User: The target is a transcriptional regulator from Methylophaga sp., possibly a single domain of it.

Target sequence: MYKQNVYILFMDALNRAISFFGTRAALGEKLGYKSKGMAVRQWESRGSVPADVARKIEELTKGEITRAELCPELFGDINSAA

Starting antibody Fv, numbered sequentially along each chain: VH: QVQLVQSGAEVKKPGSSVKVSCKASGGTLDSHFTSWVRQAPGQGLEWMGWIVLINGMTNYAQKFQGRVIITADESSNTAYMELNSLKSEDTAVYYCAKLEYLKDGGSGSYTRALFTIWGQGTMVTVSS VL: DIVLTQTPLSLPVSLGDQASISCRSSQSLLDKNGNNYLHWYLQKPGQSPKLLIYKASNRFSGVPDRFSGSGSGTDFTLKISRVEAEDLGVYFCSQDLQILQYTFGAGTKLELK

Backbone model:
Amino acid sequence: MYKQNVYILFMDALNRAISFFGTRAALGEKLGYKSKGMAVRQWESRGSVPADVARKIEELTKGEITRAELCPELFGDINSAA
Amino acid sequence: QVQLVQSGAEVKKPGSSVKVSCKASGGTLDSHFTSWVRQAPGQGLEWMGWIVLINGMTNYAQKFQGRVIITADESSNTAYMELNSLKSEDTAVYYCAKLEYLKDGGSGSYTRALFTIWGQGTMVTVSS
Amino acid sequence: DIVLTQTPLSLPVSLGDQASISCRSSQSLLDKNGNNYLHWYLQKPGQSPKLLIYKASNRFSGVPDRFSGSGSGTDFTLKISRVEAEDLGVYFCSQDLQILQYTFGAGTKLELK
Repeated sequence: MYKQNVYILFMDALNRAISFFGTRAALGEKLGYKSKGMAVRQWESRGSVPADVARKIEELTKGEITRAELCPELFGDINSAA
Repeated sequence: QVQLVQSGAEVKKPGSSVKVSCKASGGTLDSHFTSWVRQAPGQGLEWMGWIVLINGMTNYAQKFQGRVIITADESSNTAYMELNSLKSEDTAVYYCAKLEYLKDGGSGSYTRALFTIWGQGTMVTVSS
Repeated sequence: DIVLTQTPLSLPVSLGDQASISCRSSQSLLDKNGNNYLHWYLQKPGQSPKLLIYKASNRFSGVPDRFSGSGSGTDFTLKISRVEAEDLGVYFCSQDLQILQYTFGAGTKLELK
């Protein structure tokens, strides 16, 4: 899997999550951050989220946005092997 | 709400470069993807690439790989498209556009990103 | 790249006519979840393109119901039930089967006879 494909999947998934909750601040609050969206901006800038954040986003969206999409290098082989 | 305002028309000689700007104003967007699409006179649309304003990550259509450079300044909400080694075939109107994720019905799901907000276009004429 | 072929390239009409525009894809735009990643844009004379139909059959906000999209896989159709003067312009199909990757058809010009 090429690094650019991982970034495209991540960016699409994170932007869908931002849109799902409405704003970066709203997503951050649902994840337990009181930073008014700064954590989400840092993930966008870095191009990755922590694994526990990816799992939480999947749980909160009831699978609409999956941990495999957010962290393909860590979770993608497990989810894609089915 | 959100408006995209592009720099003015340009006339260029073959072999030179052009840099077109696109400034976003009004409202807020949840996505920071800014895309460039061009249209030669009397012809169709060609997607050139996009940039994520916050981290500068780019993706280019294969046709333009190596000739296009898309950059951004998040602090001014401005994206730039530079096209190098211009040829007469590059004569076109160059549009910037924002990608938006559209909501699918009542489930709360969102579709993939589509071009919903467009700049006014910038005519670039390449002639000897 | 996925190639979109539009027919006809020019469609002369009288106001009030029904119009039908075809878009054919070089490969299927249908994903495993039943979504067709085929979209329609209208570019009126002197204007930027505007989104009309997304995912084959969904009208974008503010698009009149005289516009309808249909089709699946490789063959798609845009229909206008009664053409009005404001409908004149160039219609483009577009696809994004690959996430955040886009191609467009060459366009169909809807014009008065």

Reply: All structures and outcomes here are computed predictions, and none is an assay measurement.

User: What happens with heavy D30Y/Y101S?

Reply: This mutant is predicted to be severely damaging, so the starting design remains the incumbent. Heavy Tyr101, in CDR-H3, hydrogen-bonds to target Asp12 and lies against Asp12, Asn15 and Arg16, while heavy Asp30, in CDR-H1, only grazes the target. The mutant cannot be placed reliably. Losing the ring is a plausible cause, but the pair does not isolate it.

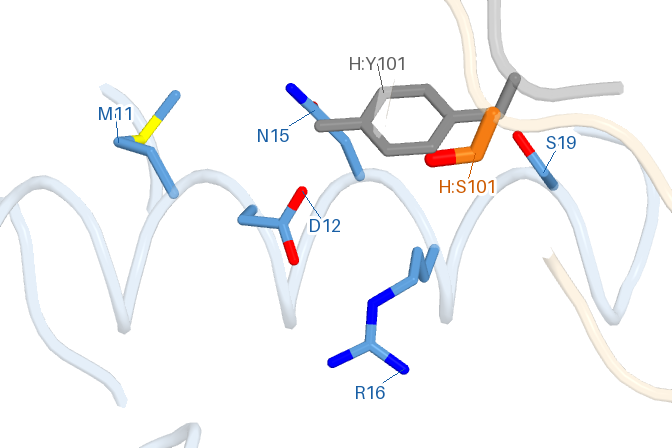
Heavy Y101S near target Asp12, Asn15 and Arg16, with the old side chain gray, the new one orange and target residues blue. Each close-up shows one of several predicted models, with close polar atoms joined by dashes; some don't hold up in repeat predictions, and the text doesn't count them.

User: What about heavy F33L/light I99R?

Reply: The pair is predicted to be tolerated, which leaves the incumbent in place. In CDR-H1, heavy Leu33 touches target Met11 where phenylalanine met Asn15. In CDR-L3, light Arg99 gives up isoleucine's contact with target Ile8 and forms a salt bridge with Asp12, but also approaches the positive Arg16. Attraction and repulsion may offset each other.

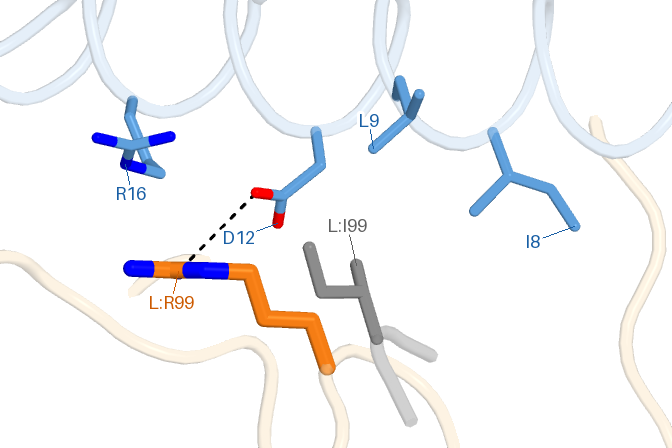
Light I99R beside target Ile8, Asp12 and Arg16.

User: And heavy Y101K?

Reply: Lysine is predicted to be severely damaging, and no dependable binding pose emerges. It could in principle pair with target Asp12, but it lacks the flat face that tyrosine lays across Asn15 and Arg16, and it would bring positive charge near that arginine.

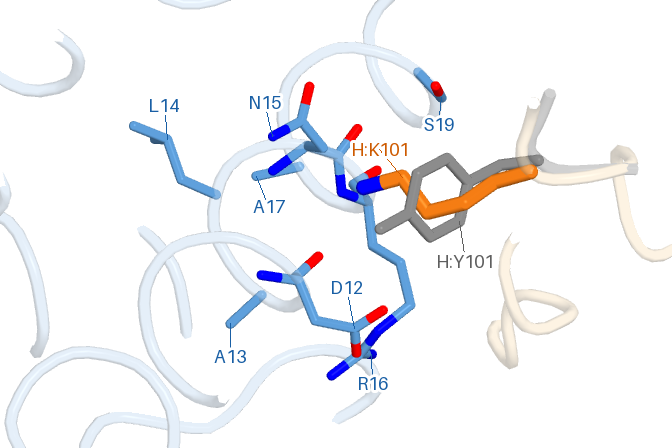
Heavy Y101K laid onto the incumbent's pose, near target Asp12, Asn15 and Arg16.

User: How does light L100H fare?

Reply: It is predicted to be plainly damaging. Both leucine and histidine at this CDR-L3 position touch target Ile8, so the contacts alone do not explain the loss. A polar ring may be a poorer partner for that hydrocarbon side chain.

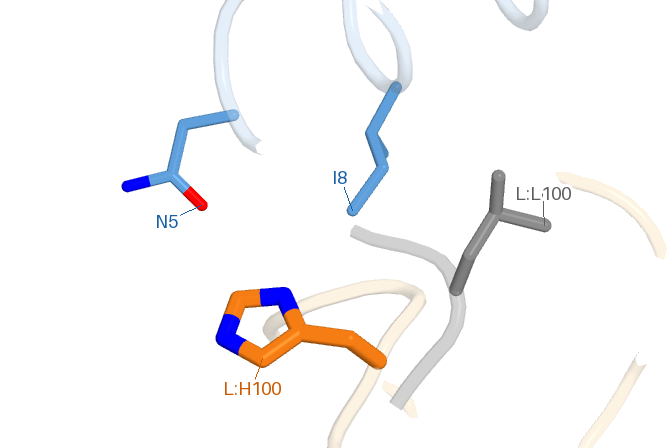
Light L100H near target Asn5 and Ile8, with the old binder laid onto the new pose.

User: What does heavy Y101L do?

Reply: This swap is predicted to be severely damaging, again leaving the binder's position uncertain. Leucine offers hydrophobic bulk but cannot hydrogen-bond to target Asp12. Taken with lysine, this suggests the site needs tyrosine's combination of ring and hydroxyl.

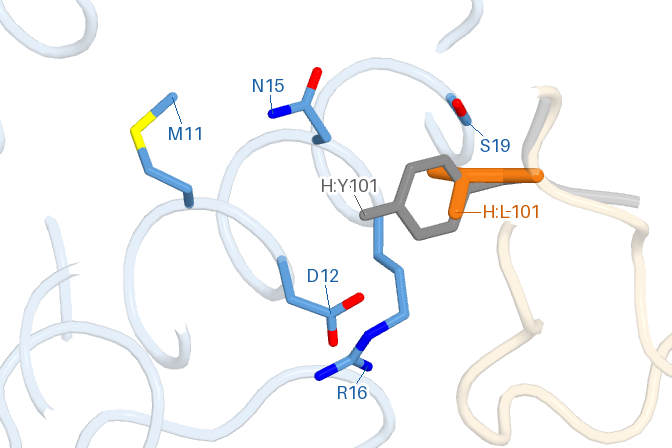
Heavy Y101L laid onto the incumbent's pose, near target Asp12, Asn15 and Arg16.

User: And heavy N55G/light I99F?

Reply: Together they are predicted to be severely damaging, with no trustworthy pose. Glycine removes the CDR-H2 side chain that hydrogen-bonds to the backbone of target Glu44 and rests against Ser45. Phenylalanine may crowd target Ile8 and Asp12, where light Ile99 sits. Either could be responsible.

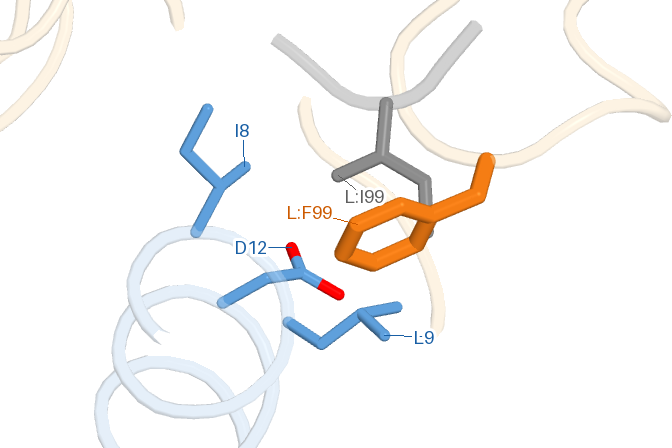
Light I99F near target Ile8, Leu9 and Asp12.

User: What comes of heavy S107L/S109R?

Reply: This mutant is predicted to be plainly advantageous and becomes the incumbent. The old CDR-H3 serines make little contact. Now heavy Arg109 hydrogen-bonds to the backbone of target Gly63, lies along Glu64 and bonds to it through its own backbone, as does heavy Gly108. Heavy Leu107 only brushes Glu64. The new hold on this target loop probably explains the gain, though neither swap can be credited alone.

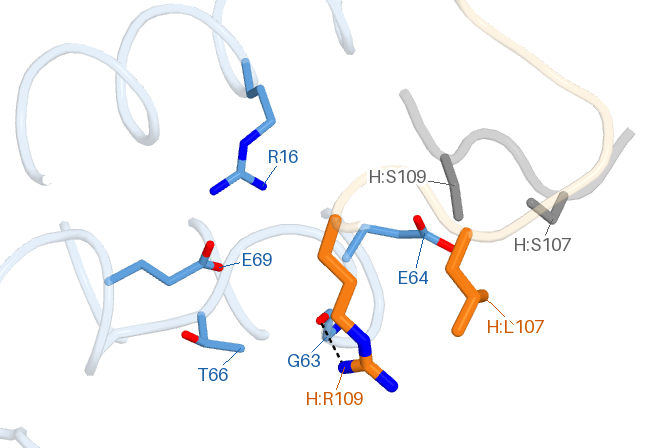
Heavy S107L/S109R near target Arg16, Gly63 and Glu64, with the old binder laid onto the new pose.

User: With those carried forward, what about heavy N55R?

Reply: Arginine is predicted to be plainly damaging. It trades the hydrogen bond to target Glu44's backbone for bonds to the backbones of Ser45 and Arg46, and reaches Tyr7. Meanwhile heavy Val52 loses target Met11 and heavy Ile54 loses target Arg41, suggesting that the longer side chain unsettles its CDR-H2 neighbors.

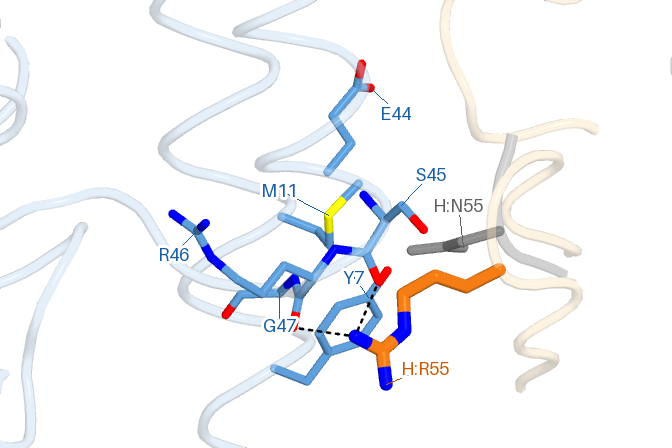
Heavy N55R among target Tyr7, Glu44, Ser45 and Arg46.

User: And light I99V?

Reply: Valine is predicted to be tolerated, without displacing the incumbent. It touches target Asp12 just as isoleucine does, so the extra carbon appears dispensable.

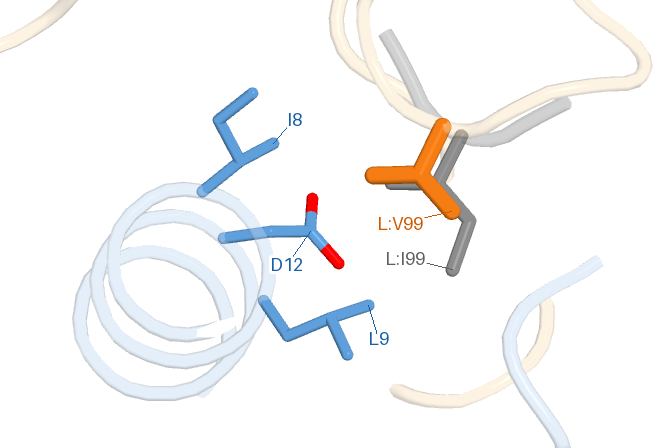
Light I99V beside target Ile8, Leu9 and Asp12.

User: What about light L100V?

Reply: Here valine is predicted to be severely damaging. Light Leu100 rests against target Ile8 and Asp12 in the incumbent, whereas valine scarcely reaches Ile8. Heavy Gly108 also loses its bond to target Glu64, and new contacts elsewhere do not compensate. With the histidine result, this suggests that both reach and hydrophobicity matter.

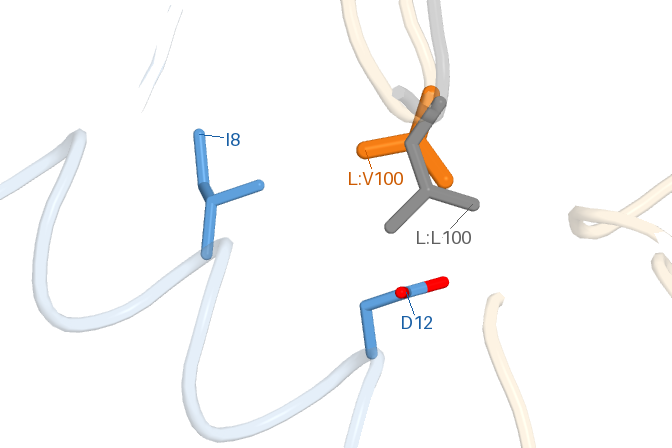
Light L100V near target Ile8 and Asp12.

User: How does heavy W50L turn out?

Reply: The swap is predicted to be severely damaging. Tryptophan's broad ring in CDR-H2 lies against target Ile8, which leucine hardly touches. Heavy Arg109 gains a salt bridge with target Glu64, but heavy Phe33, Ile54 and Gly108 each lose a contact. The large ring may help seat the whole interface.

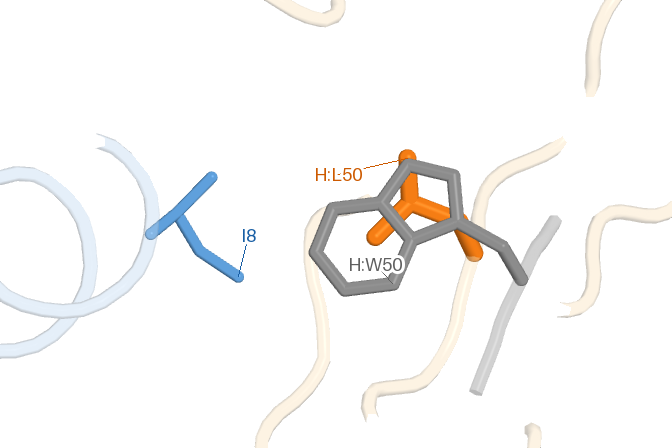
Heavy W50L next to target Ile8.

User: And heavy L107I?

Reply: Isoleucine is predicted to be tolerated, and the incumbent keeps leucine. Both only skim target Glu64, so the branching of this side chain seems to matter little.

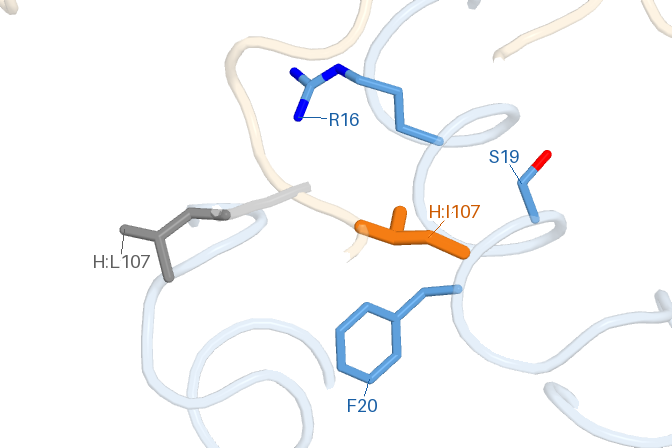
Heavy L107I near target Arg16, Ser19 and Phe20, with the old binder laid onto the new pose.

User: What does heavy M57W do?

Reply: It is predicted to be tolerated, with no real gain over the incumbent. Tryptophan keeps methionine's contact with target Tyr7 and extends to Met11 and Gly47. This CDR-H2 position seems to have room for bulk without rewarding it.

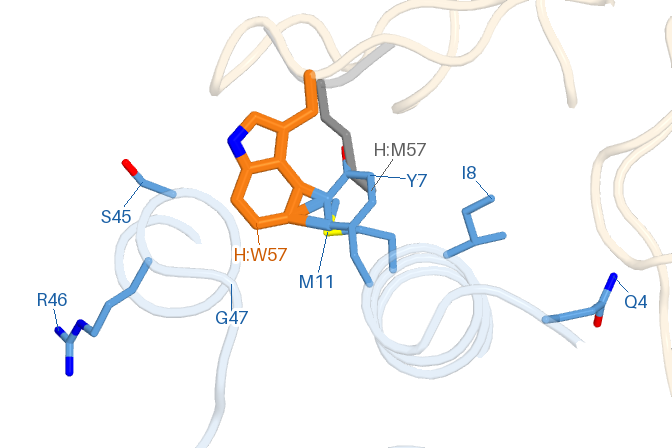
Heavy M57W near target Tyr7, Met11 and Gly47.

User: What about heavy W50V/I54H?

Reply: This combination is predicted to be severely damaging. Heavy Val50 loses target Ile8, and heavy His54 only grazes target Glu44 and Ser45, where isoleucine sat against Arg41 and Glu44. The binder shifts, breaking the hydrogen bonds from heavy Asn55 and Thr58 to target Glu44 and Gln4. This fits the W50L result, but histidine's share is unknown.

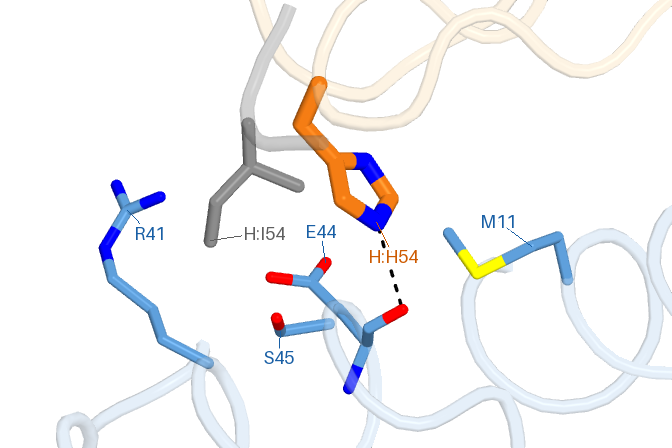
Heavy I54H near target Arg41, Glu44 and Ser45.

User: And heavy Y101D/R109T?

Reply: These swaps are predicted to be severely damaging and yield no reliable complex. Aspartate removes the ring and would put negative charge near target Asp12, while threonine probably cannot match arginine's reach to target Gly63. The earlier single swaps suggest that losing heavy Tyr101 could suffice.

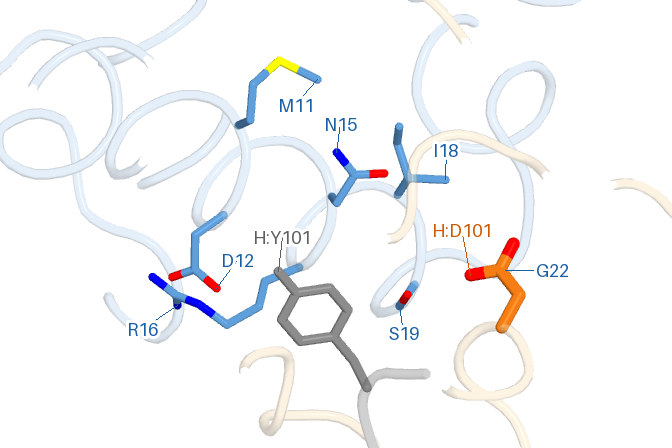
Heavy Y101D laid onto the incumbent's pose, near target Asp12, Asn15 and Arg16.

User: How does heavy H32N fare?

Reply: Asparagine is predicted to be plainly advantageous, making this mutant the incumbent. At this CDR-H1 position, the previous incumbent's histidine just brushes target Asn15 and Ser19, and asparagine just brushes Arg24. Such faint contacts do not explain the improvement.

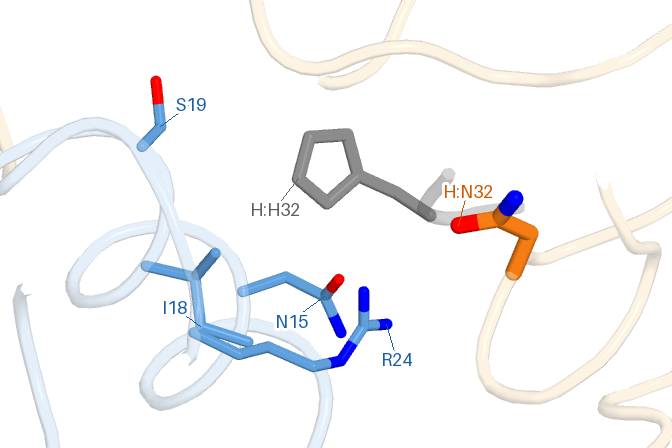
Heavy H32N near target Asn15, Ser19 and Arg24.

User: On that background, what about heavy V52A?

Reply: Alanine is predicted to be tolerated, so the incumbent stands. Valine in CDR-H2 only skims target Tyr7 and Met11, and alanine still skims Met11, while light Leu100 regains contact with target Ile8. There is apparently little to lose by trimming here.

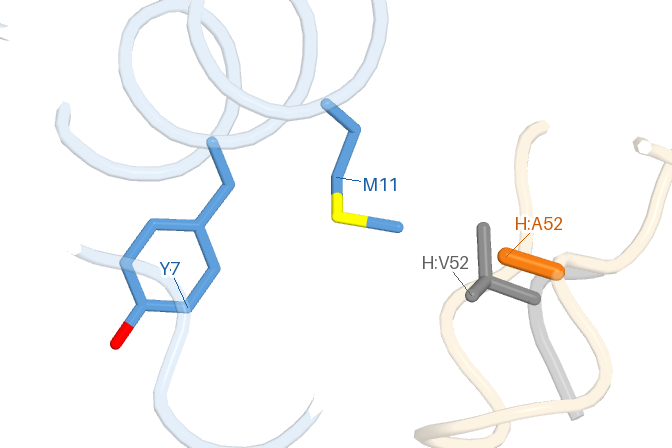
Heavy V52A near target Tyr7 and Met11.

User: And heavy T111W?

Reply: This mutant is predicted to be tolerated and is not carried forward. In CDR-H3, tryptophan keeps threonine's contact with target Arg16 and adds Ser19 and Phe20. Heavy Lys103 gains a hydrogen bond to target Ser19's backbone, but heavy Asp30 loses a salt bridge with target Arg41. The gains and the loss may cancel.

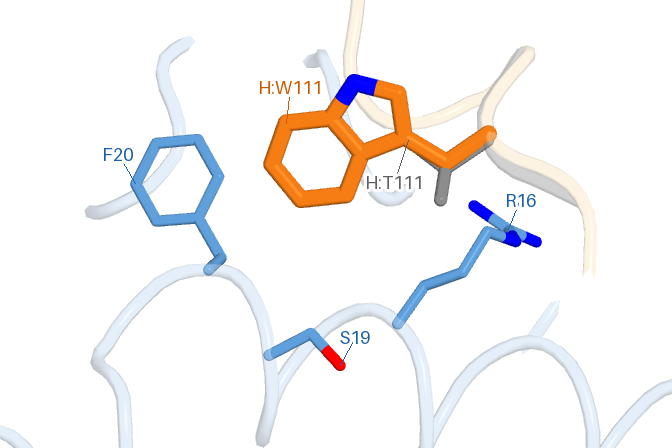
Heavy T111W beside target Arg16, Ser19 and Phe20.

User: Which design is best overall?

Reply: The incumbent with heavy H32N/S107L/S109R is predicted to improve on the start, with moderate confidence in its modelled interface.

Final sequence: VH: QVQLVQSGAEVKKPGSSVKVSCKASGGTLDSNFTSWVRQAPGQGLEWMGWIVLINGMTNYAQKFQGRVIITADESSNTAYMELNSLKSEDTAVYYCAKLEYLKDGGLGRYTRALFTIWGQGTMVTVSS VL: DIVLTQTPLSLPVSLGDQASISCRSSQSLLDKNGNNYLHWYLQKPGQSPKLLIYKASNRFSGVPDRFSGSGSGTDFTLKISRVEAEDLGVYFCSQDLQILQYTFGAGTKLELK

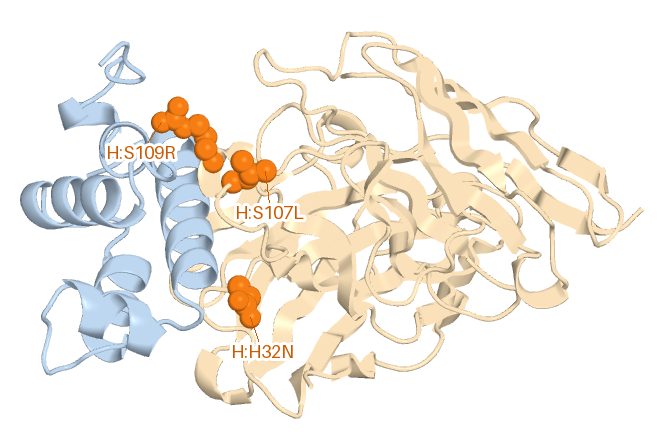
The whole final complex, with the target pale blue, the binder pale orange and side chains that differ from the start as orange spheres.

User: What does this target want from a binder?

Reply: The predictions favor keeping heavy Tyr101, with its ring across target Asp12, Asn15 and Arg16 and its hydrogen bond to Asp12. They also favor large hydrophobic side chains near target Ile8: heavy Trp50 and light Leu100, although the leucine's contact varies between models. Around target Tyr7 and Glu44, the compact, polar heavy Asn55 does better than arginine.

The predicted gains come from heavy Leu107 and Arg109 together, with CDR-H3 hydrogen-bonding to the target loop at Glu64, and from heavy Asn32, for unclear reasons. Heavy 52, 57 and 111 and light 99 accept some change in size, but added contacts from tryptophan at heavy 57 or 111 bring no clear benefit. The predictions argue against replacing heavy Tyr101, shrinking heavy Trp50, and making light Leu100 shorter or polar.